Q: What is the target?

A: A helix-turn-helix domain protein from Bacilli, possibly one domain of a longer chain. The site considered here spans helices and loops in its middle and C-terminal parts.

Q: The target sequence is: MRNERLISLRNKKGLTQIEAAKQIGISCSMLAMMETGHRTGSYTTLKKVADFYEVSIDDLFDENFFEHQSRRTRENESA

The starting binder, a nanobody, is: QVQLQESGGGLVQPGGSLRLSCAASGTDEPLALMGWYRQAPGKERELVASIMLSGRARYAESVEGRFTISRDNVKNTLYLQMNSLKPEDTAMYYCRDFAHESWGQGTQVTVSS

Predicted starting complex, target first:
Amino acid sequence: MRNERLISLRNKKGLTQIEAAKQIGISCSMLAMMETGHRTGSYTTLKKVADFYEVSIDDLFDENFFEHQSRRTRENESA
Amino acid sequence: QVQLQESGGGLVQPGGSLRLSCAASGTDEPLALMGWYRQAPGKERELVASIMLSGRARYAESVEGRFTISRDNVKNTLYLQMNSLKPEDTAMYYCRDFAHESWGQGTQVTVSS
């Protein structure tokens, strides 16, 4: 669920979500949702984030992202 | 809004093959993360395969070695090549764009002798 790669990249720069979002050029709400795993982000958003952190789009996702996508509890889903 | 349309399902015998397609429309930009899910009657929807923009793919253990996910970034189309099909692969197969939480209508795959 949580995107630890994004959180780590931001922490390495010593930025709050507000500061990072401003420098990336996206809303703080969007960055926060990406870091908590509630949103993945569009290609355009992911490209902005990747360019800011100087990594590839693929590098914004760790191995655990796909593990969480394949494993879900029904109790936390509203259909 | 991104719209997804699956196709390529059908009825096949065990050991057969099918190729599913998912055409994405409503956007000019590539979709970064996409995947295939399936849902058999009375079961939970499960992730079958996922693919990143780079082409890096991941598979459910139950299909690894038999299914191949791929994508055409120019056409914004996602594919699932299904080989060595088994009756347990019978399900409605859904395409998903993870960024927009979009689902297609699904395409039925039925593996029966």
């Amino acid at each position: 669920m949580r995107n630890e790669r994004l959180i780590s990249l931001r922490n390495k720069k010593g930025l709050t979500q507000i500061e990072a979002a401003k420098q990336i050029g996206i809303s703080c709400s969007m960055l926060a949702m990406m870091e908590t795993g509630h949103r993945t982000g569009s290609y355009t958003t992911l490209k902005k984030v990747a360019d800011f952190y100087e990594v590839s789009i693929d590098d914004l996702f760790d191995e655990n992202f796909f593990e969480h996508q394949s494993r879900r509890t029904r109790e936390n889903e509203s259909a | 809004q991104v719209q997804l349309q699956e196709s390529g399902g059908g009825l096949v015998q065990p050991g057969g093959s099918l190729r599913l397609s998912c055409a994405a429309s409503g956007t000019d930009e590539p979709l970064a993360l996409m995947g295939w899910y399936r849902q058999a009657p009375g079961k939970e929807r499960e992730l079958v395969a996922s693919i990143m923009l780079s082409g890096r793919a991941r598979y459910a253990e139950s299909v690894e070695g038999r299914f191949t996910i791929s994508r055409d970034n120019v056409k914004n189309t996602l594919y699932l090549q299904m080989n060595s099909l088994k009756p347990e692969d019978t399900a409605m197969y859904y395409c998903r764009d993870f960024a927009h939480e979009s689902w297609g209508q699904g395409t039925q795959v039925t593996v029966s002798s």

How should I read the answers?

A: Every structure and binding effect here is computed, and none is measured. Numbering runs sequentially along each chain, without an antibody scheme. Each round makes swaps in the running best, initially the starting binder, and is compared with it.

Q: Is L53K/S54E/R58W, in CDR2, deleterious to binding?

A: Yes, it is predicted to be deleterious. Neither this variant nor the start has a reliable pose, so contacts cannot explain the loss, and no single swap can be blamed.

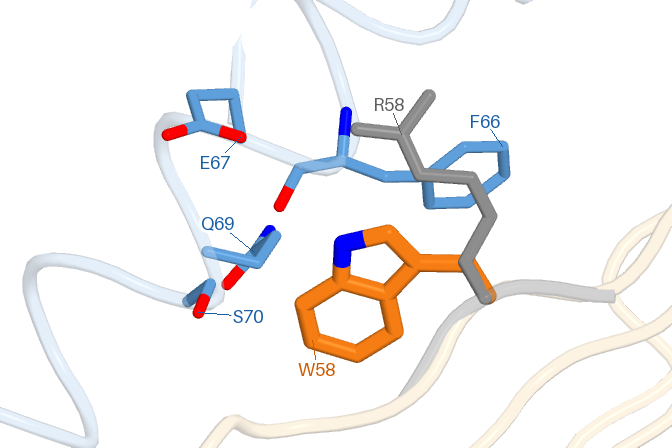
R58W near target F66, E67, Q69 and S70, with the old binder laid onto the new pose; old side chains are gray, new ones orange and target residues blue. The close-ups each come from a single predicted structure, whose polar contacts are dashed; the discussion ignores those that don't recur across predictions.

Q: Does R58K alone make this a weaker binder?

A: Not weaker, just about equivalent in the prediction. The swap keeps the positive charge, and the pose stays uncertain. The start remains the running best.

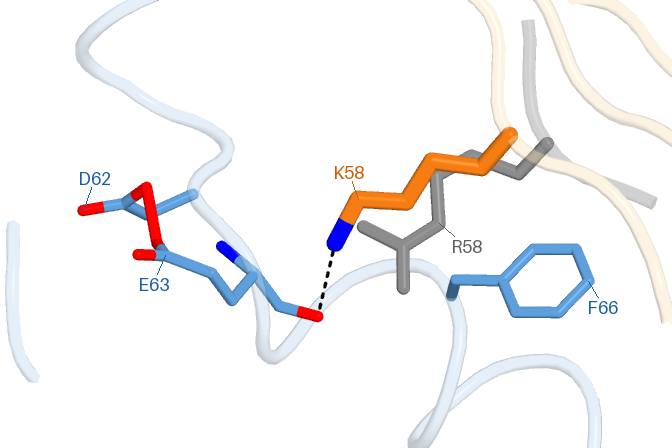
R58K with target D62, E63 and F66.

Q: Could L53R give the binder a tighter hold?

A: No, a looser hold is predicted. A hydrophobic CDR2 side chain becomes charged, but without a trustworthy pose the cause is unclear.

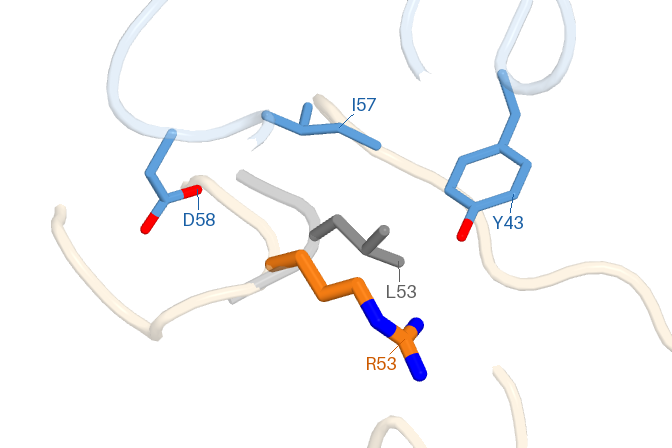
L53R with target Y43, I57 and D58.

Q: Can I order A32V, in CDR1, without worrying about losing binding?

A: Yes, binding is expected to improve. A credible pose now emerges, with binder V32 against target Y43 and L46. Its two extra methyl groups probably fill hydrophobic space that alanine cannot. A32V is carried forward.

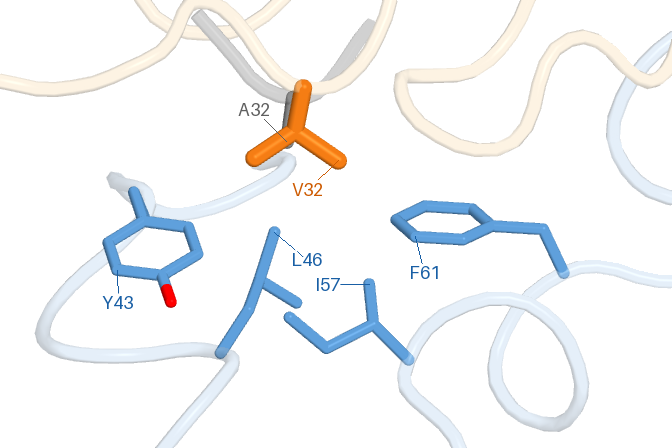
A32V with target Y43, L46, I57 and F61.

Q: Is the binder worse than the running best after V32I/S54K/R56Y?

A: Yes, it is predicted to bind far worse. Beforehand, V32 touches target Y43 and L46, while in CDR2, S54 hydrogen-bonds to target D58 and R56 grazes D58 and F61. Afterwards no dependable pose remains. This round cannot separate the three swaps.

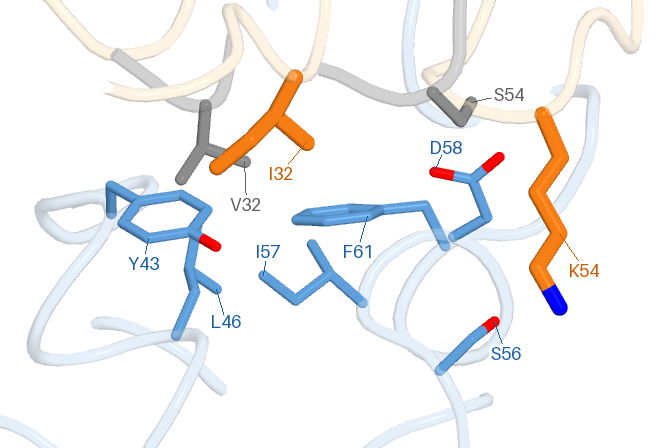
V32I and S54K with target Y43, L46, S56, I57, D58 and F61.

Q: Would M52F/R58K/A99N be preferred over the running best?

A: Yes, its predicted binding is far better. In CDR2, M52 lies against target D58 and F61, whereas F52 meets D58 and F66. Binder R58 rests on target E63 and F66, whereas K58 forms a salt bridge with E63 and hydrogen-bonds to its backbone. In CDR3, A99 only brushes target T40, G41 and S42, whereas N99 contacts T40 and hydrogen-bonds to the G41 backbone.

Binder L33 and L53 also gain contact with target F61 and I57, respectively, and binder Y37 trades a hydrogen bond to target T73 for contact with S70. All three swaps are carried forward, though this round cannot divide the credit.

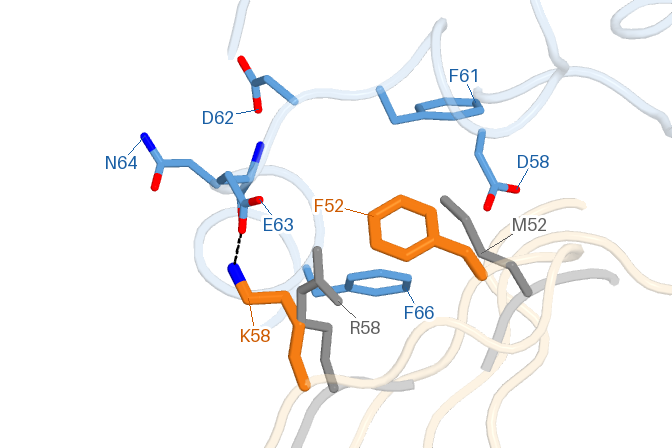
M52F and R58K with target D58, F61, D62, E63, N64 and F66.

Q: Is R96N, in CDR3, deleterious?

A: Yes, the prediction is weaker binding. R96 hydrogen-bonds to target T73, while asparagine, probably too short, makes no lasting contact. The salt bridge from binder R45 to target E77 also goes, and a new hydrogen bond from binder H100 to target Q69 does not appear to compensate.

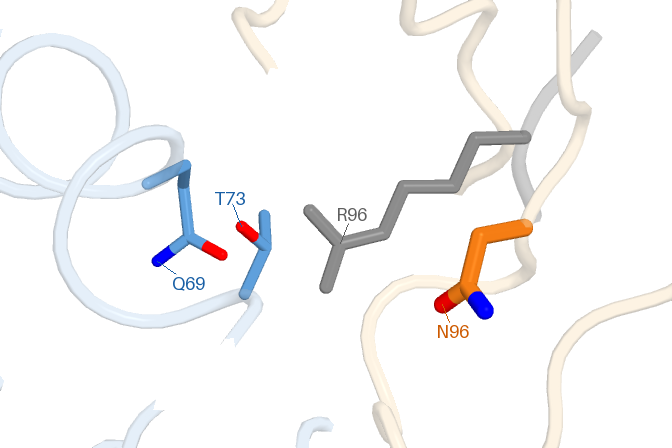
R96N with target Q69 and T73.

Q: Does S50N, in CDR2, weaken the binder?

A: Yes, it is modelled as much weaker. Both side chains touch target F66, but binder L53 and S54 lose their backbone hydrogen bonds to target D58, and L53 leaves target I57. The larger side chain may push the loop out of position.

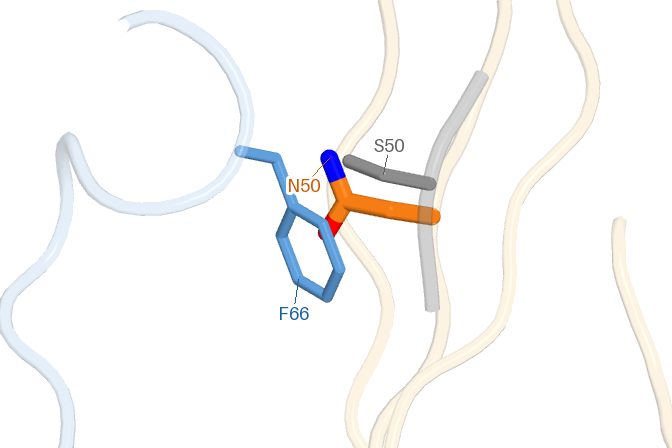
S50N with target F66.

Q: Could F52N tighten the hold?

A: No, the predicted hold is far looser. Asparagine keeps the contact with target D58 but loses F66, and binder F98 comes away from target F65. A small polar group seems a poor substitute for a ring beside this aromatic patch.

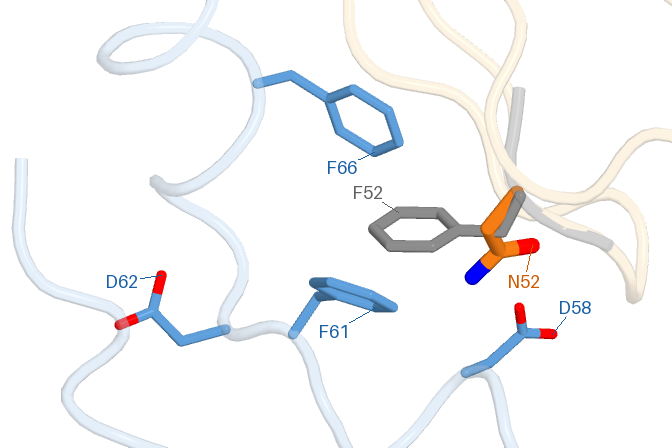
F52N with target D58, F61, D62 and F66.

Q: Can I order V32M without risking binding?

A: No, binding is expected to drop sharply. Valine's fit against target Y43 and L46 gives way to an uncertain pose. Methionine is also hydrophobic, but may be too long for the space.

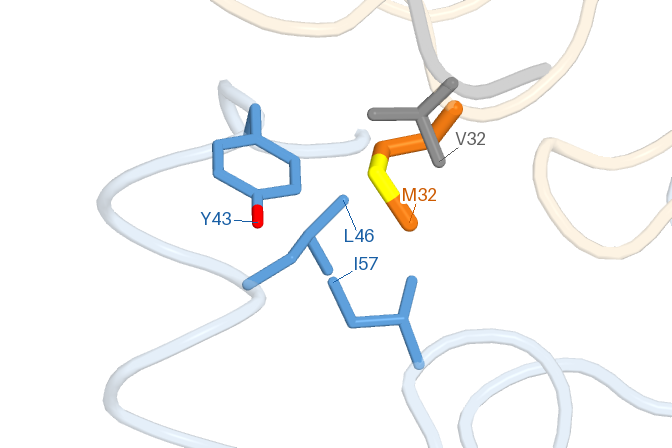
V32M near target Y43, L46 and I57, with the variant laid onto the earlier design's pose.

Q: Is the binder worse after E29D/V32T/S50P?

A: Yes, far worse by prediction. In the running best, CDR1's E29 touches target Y43 and hydrogen-bonds to T44, V32 meets Y43 and L46, and S50 meets F66. The variant has no reliable pose. A shorter acid, a polar group at 32 or a backbone-constraining proline could each contribute.

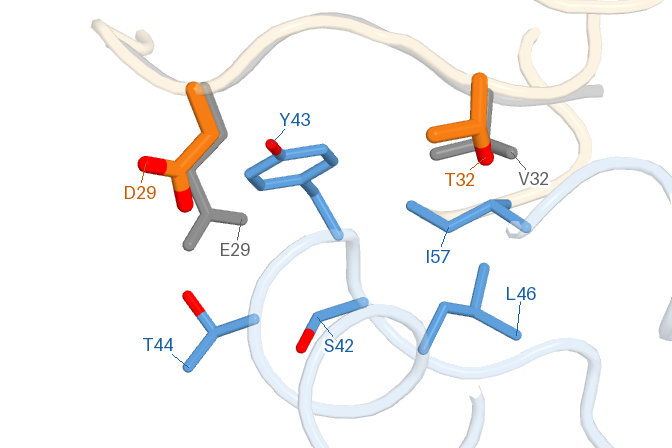
V32T and E29D with target S42, Y43, T44, L46 and I57.

Q: Would S50I be preferred over the running best?

A: No, the running best is predicted to bind better. Isoleucine reaches target F65 as well as F66, but binder L33 loses F66, and binder Y37 and R45 lose target S70 and E77. As with asparagine, added bulk seems to displace other contacts, although the penalty is smaller.

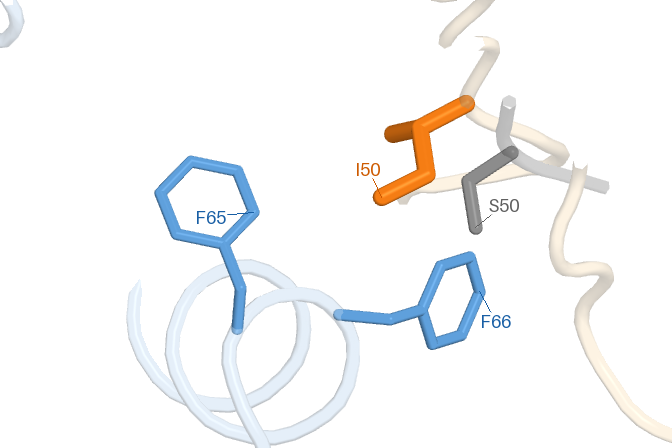
S50I with target F65 and F66.

Q: Is F98I, in CDR3, deleterious?

A: Yes, severely so in the model. F98 lies against target F65, F66 and Q69, and its backbone hydrogen-bonds to T40. Isoleucine retains only F65, suggesting that the ring's breadth matters beyond its hydrophobicity.

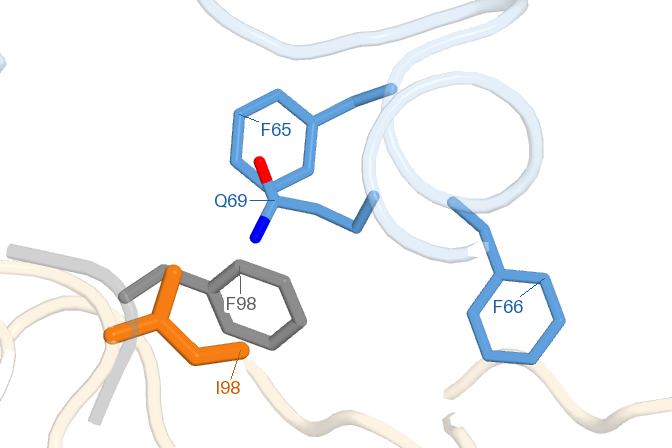
F98I with target F65, F66 and Q69.

Q: Does reverting with K58R make a weaker binder?

A: Yes, a much weaker one is predicted. Lysine's salt bridge and hydrogen bond to target E63 vanish, and arginine finds no stable partner despite its equal charge. The two are equivalent in the starting binder, so lysine's advantage apparently depends on the other swaps being present.

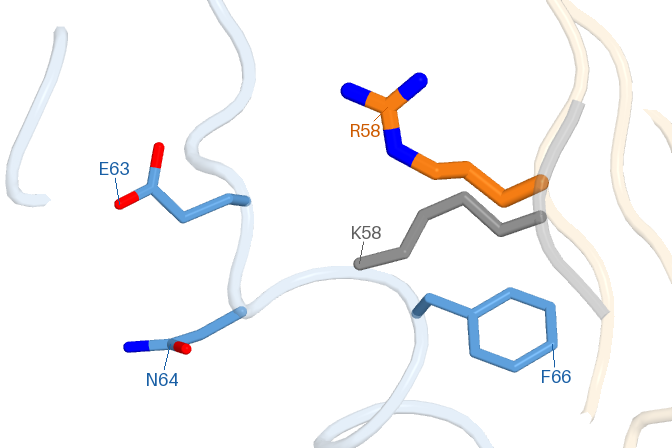
K58R with target E63, N64 and F66.

Q: Could V32I on its own give a tighter hold?

A: No, the computed hold is far looser. One extra carbon replaces valine's seat on target Y43 and L46 with an unreliable pose, which suggests very little spare room.

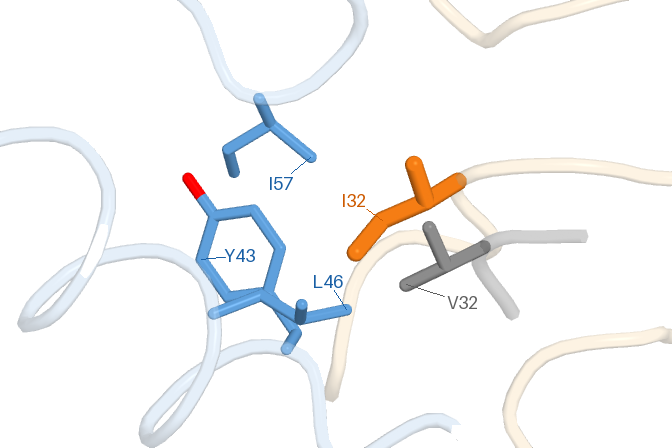
V32I with target Y43, L46 and I57.

Q: Can I order R56T and keep binding?

A: No, a steep drop is predicted. R56 forms a salt bridge with target E63, whereas the short, uncharged threonine only skims target D58. Binder L33 and F52 also lose target F66, so the bridge may help position the hydrophobic contacts.

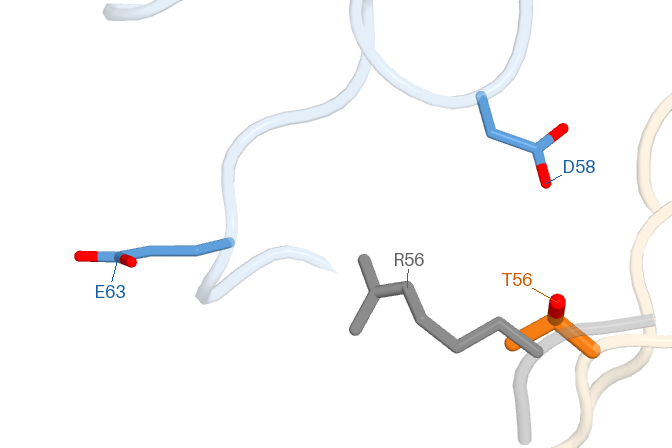
R56T with target D58 and E63.

Q: Is the binder worse after V32L?

A: Yes, it is expected to bind far worse. The pose that places valine on target Y43 and L46 again becomes uncertain. Like methionine and isoleucine, leucine is probably too large.

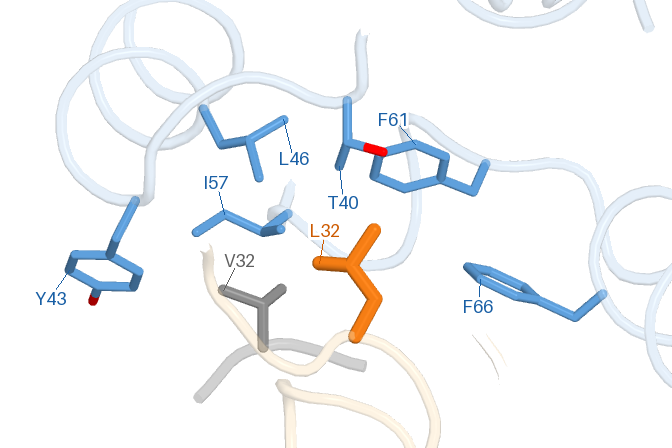
V32L with target T40, Y43, L46, I57, F61 and F66.

Q: Would L53F be preferred over the running best?

A: Yes, it is predicted to bind far better. Like leucine, phenylalanine contacts target Y43 and I57 and keeps a backbone hydrogen bond to D58. The partners are unchanged, so a fuller fit of the ring is only an inference. Binder K58 gains a salt bridge with target E67 and packing against E63, while binder N99 loses its contact with target T40. L53F is carried forward.

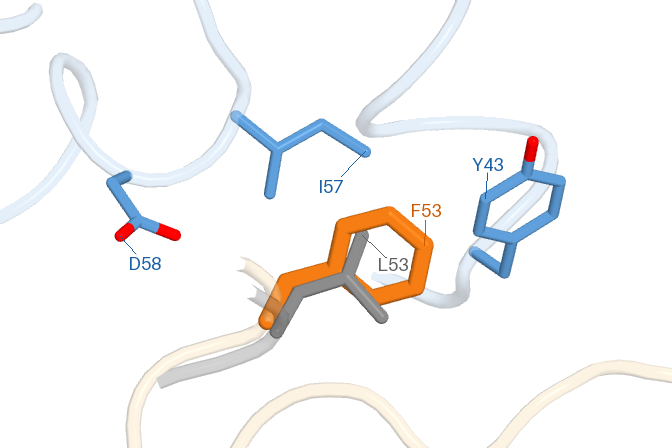
L53F with target Y43, I57 and D58.

Q: Which design is best overall?

A: The one carrying A32V/M52F/L53F/R58K/A99N. It has a confidently modelled interface and far better predicted binding than the start.

Its sequence is: QVQLQESGGGLVQPGGSLRLSCAASGTDEPLVLMGWYRQAPGKERELVASIFFSGRAKYAESVEGRFTISRDNVKNTLYLQMNSLKPEDTAMYYCRDFNHESWGQGTQVTVSS

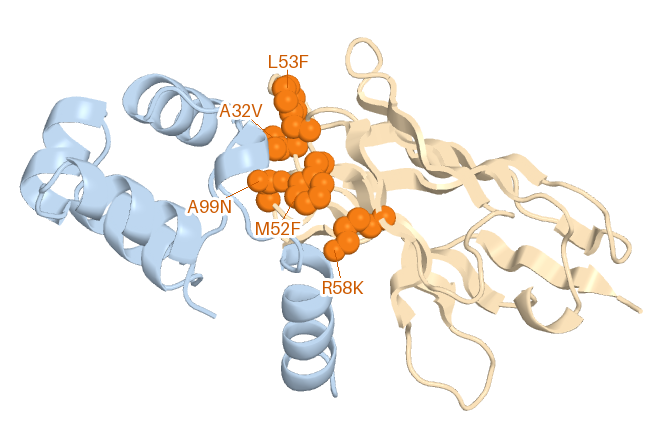
The final complex, with the target pale blue, the binder pale orange and side chains that differ from the start as orange spheres.

Q: What does this target want from a binder?

A: The predictions favor closely sized hydrophobic side chains. Around target Y43, L46 and I57, that means valine at binder 32 and phenylalanine at 53. Target F65 and F66 favor the ring of binder F98, with F52 and a small S50 also against F66.

Polar contacts surround these. Binder R56 and K58 pair with target E63, K58 also reaches E67, and binder R96 hydrogen-bonds to target T73. Binder E29, S54 and N99 hydrogen-bond to target T44, D58 and G41, respectively, and framework E44 pairs with target R74, though none of these four is tested alone.

The predictions argue against enlarging binder V32 or S50, removing the rings at 52 or 98, putting a positive charge at 53, shortening R56 or R96, and treating arginine as interchangeable with lysine at 58.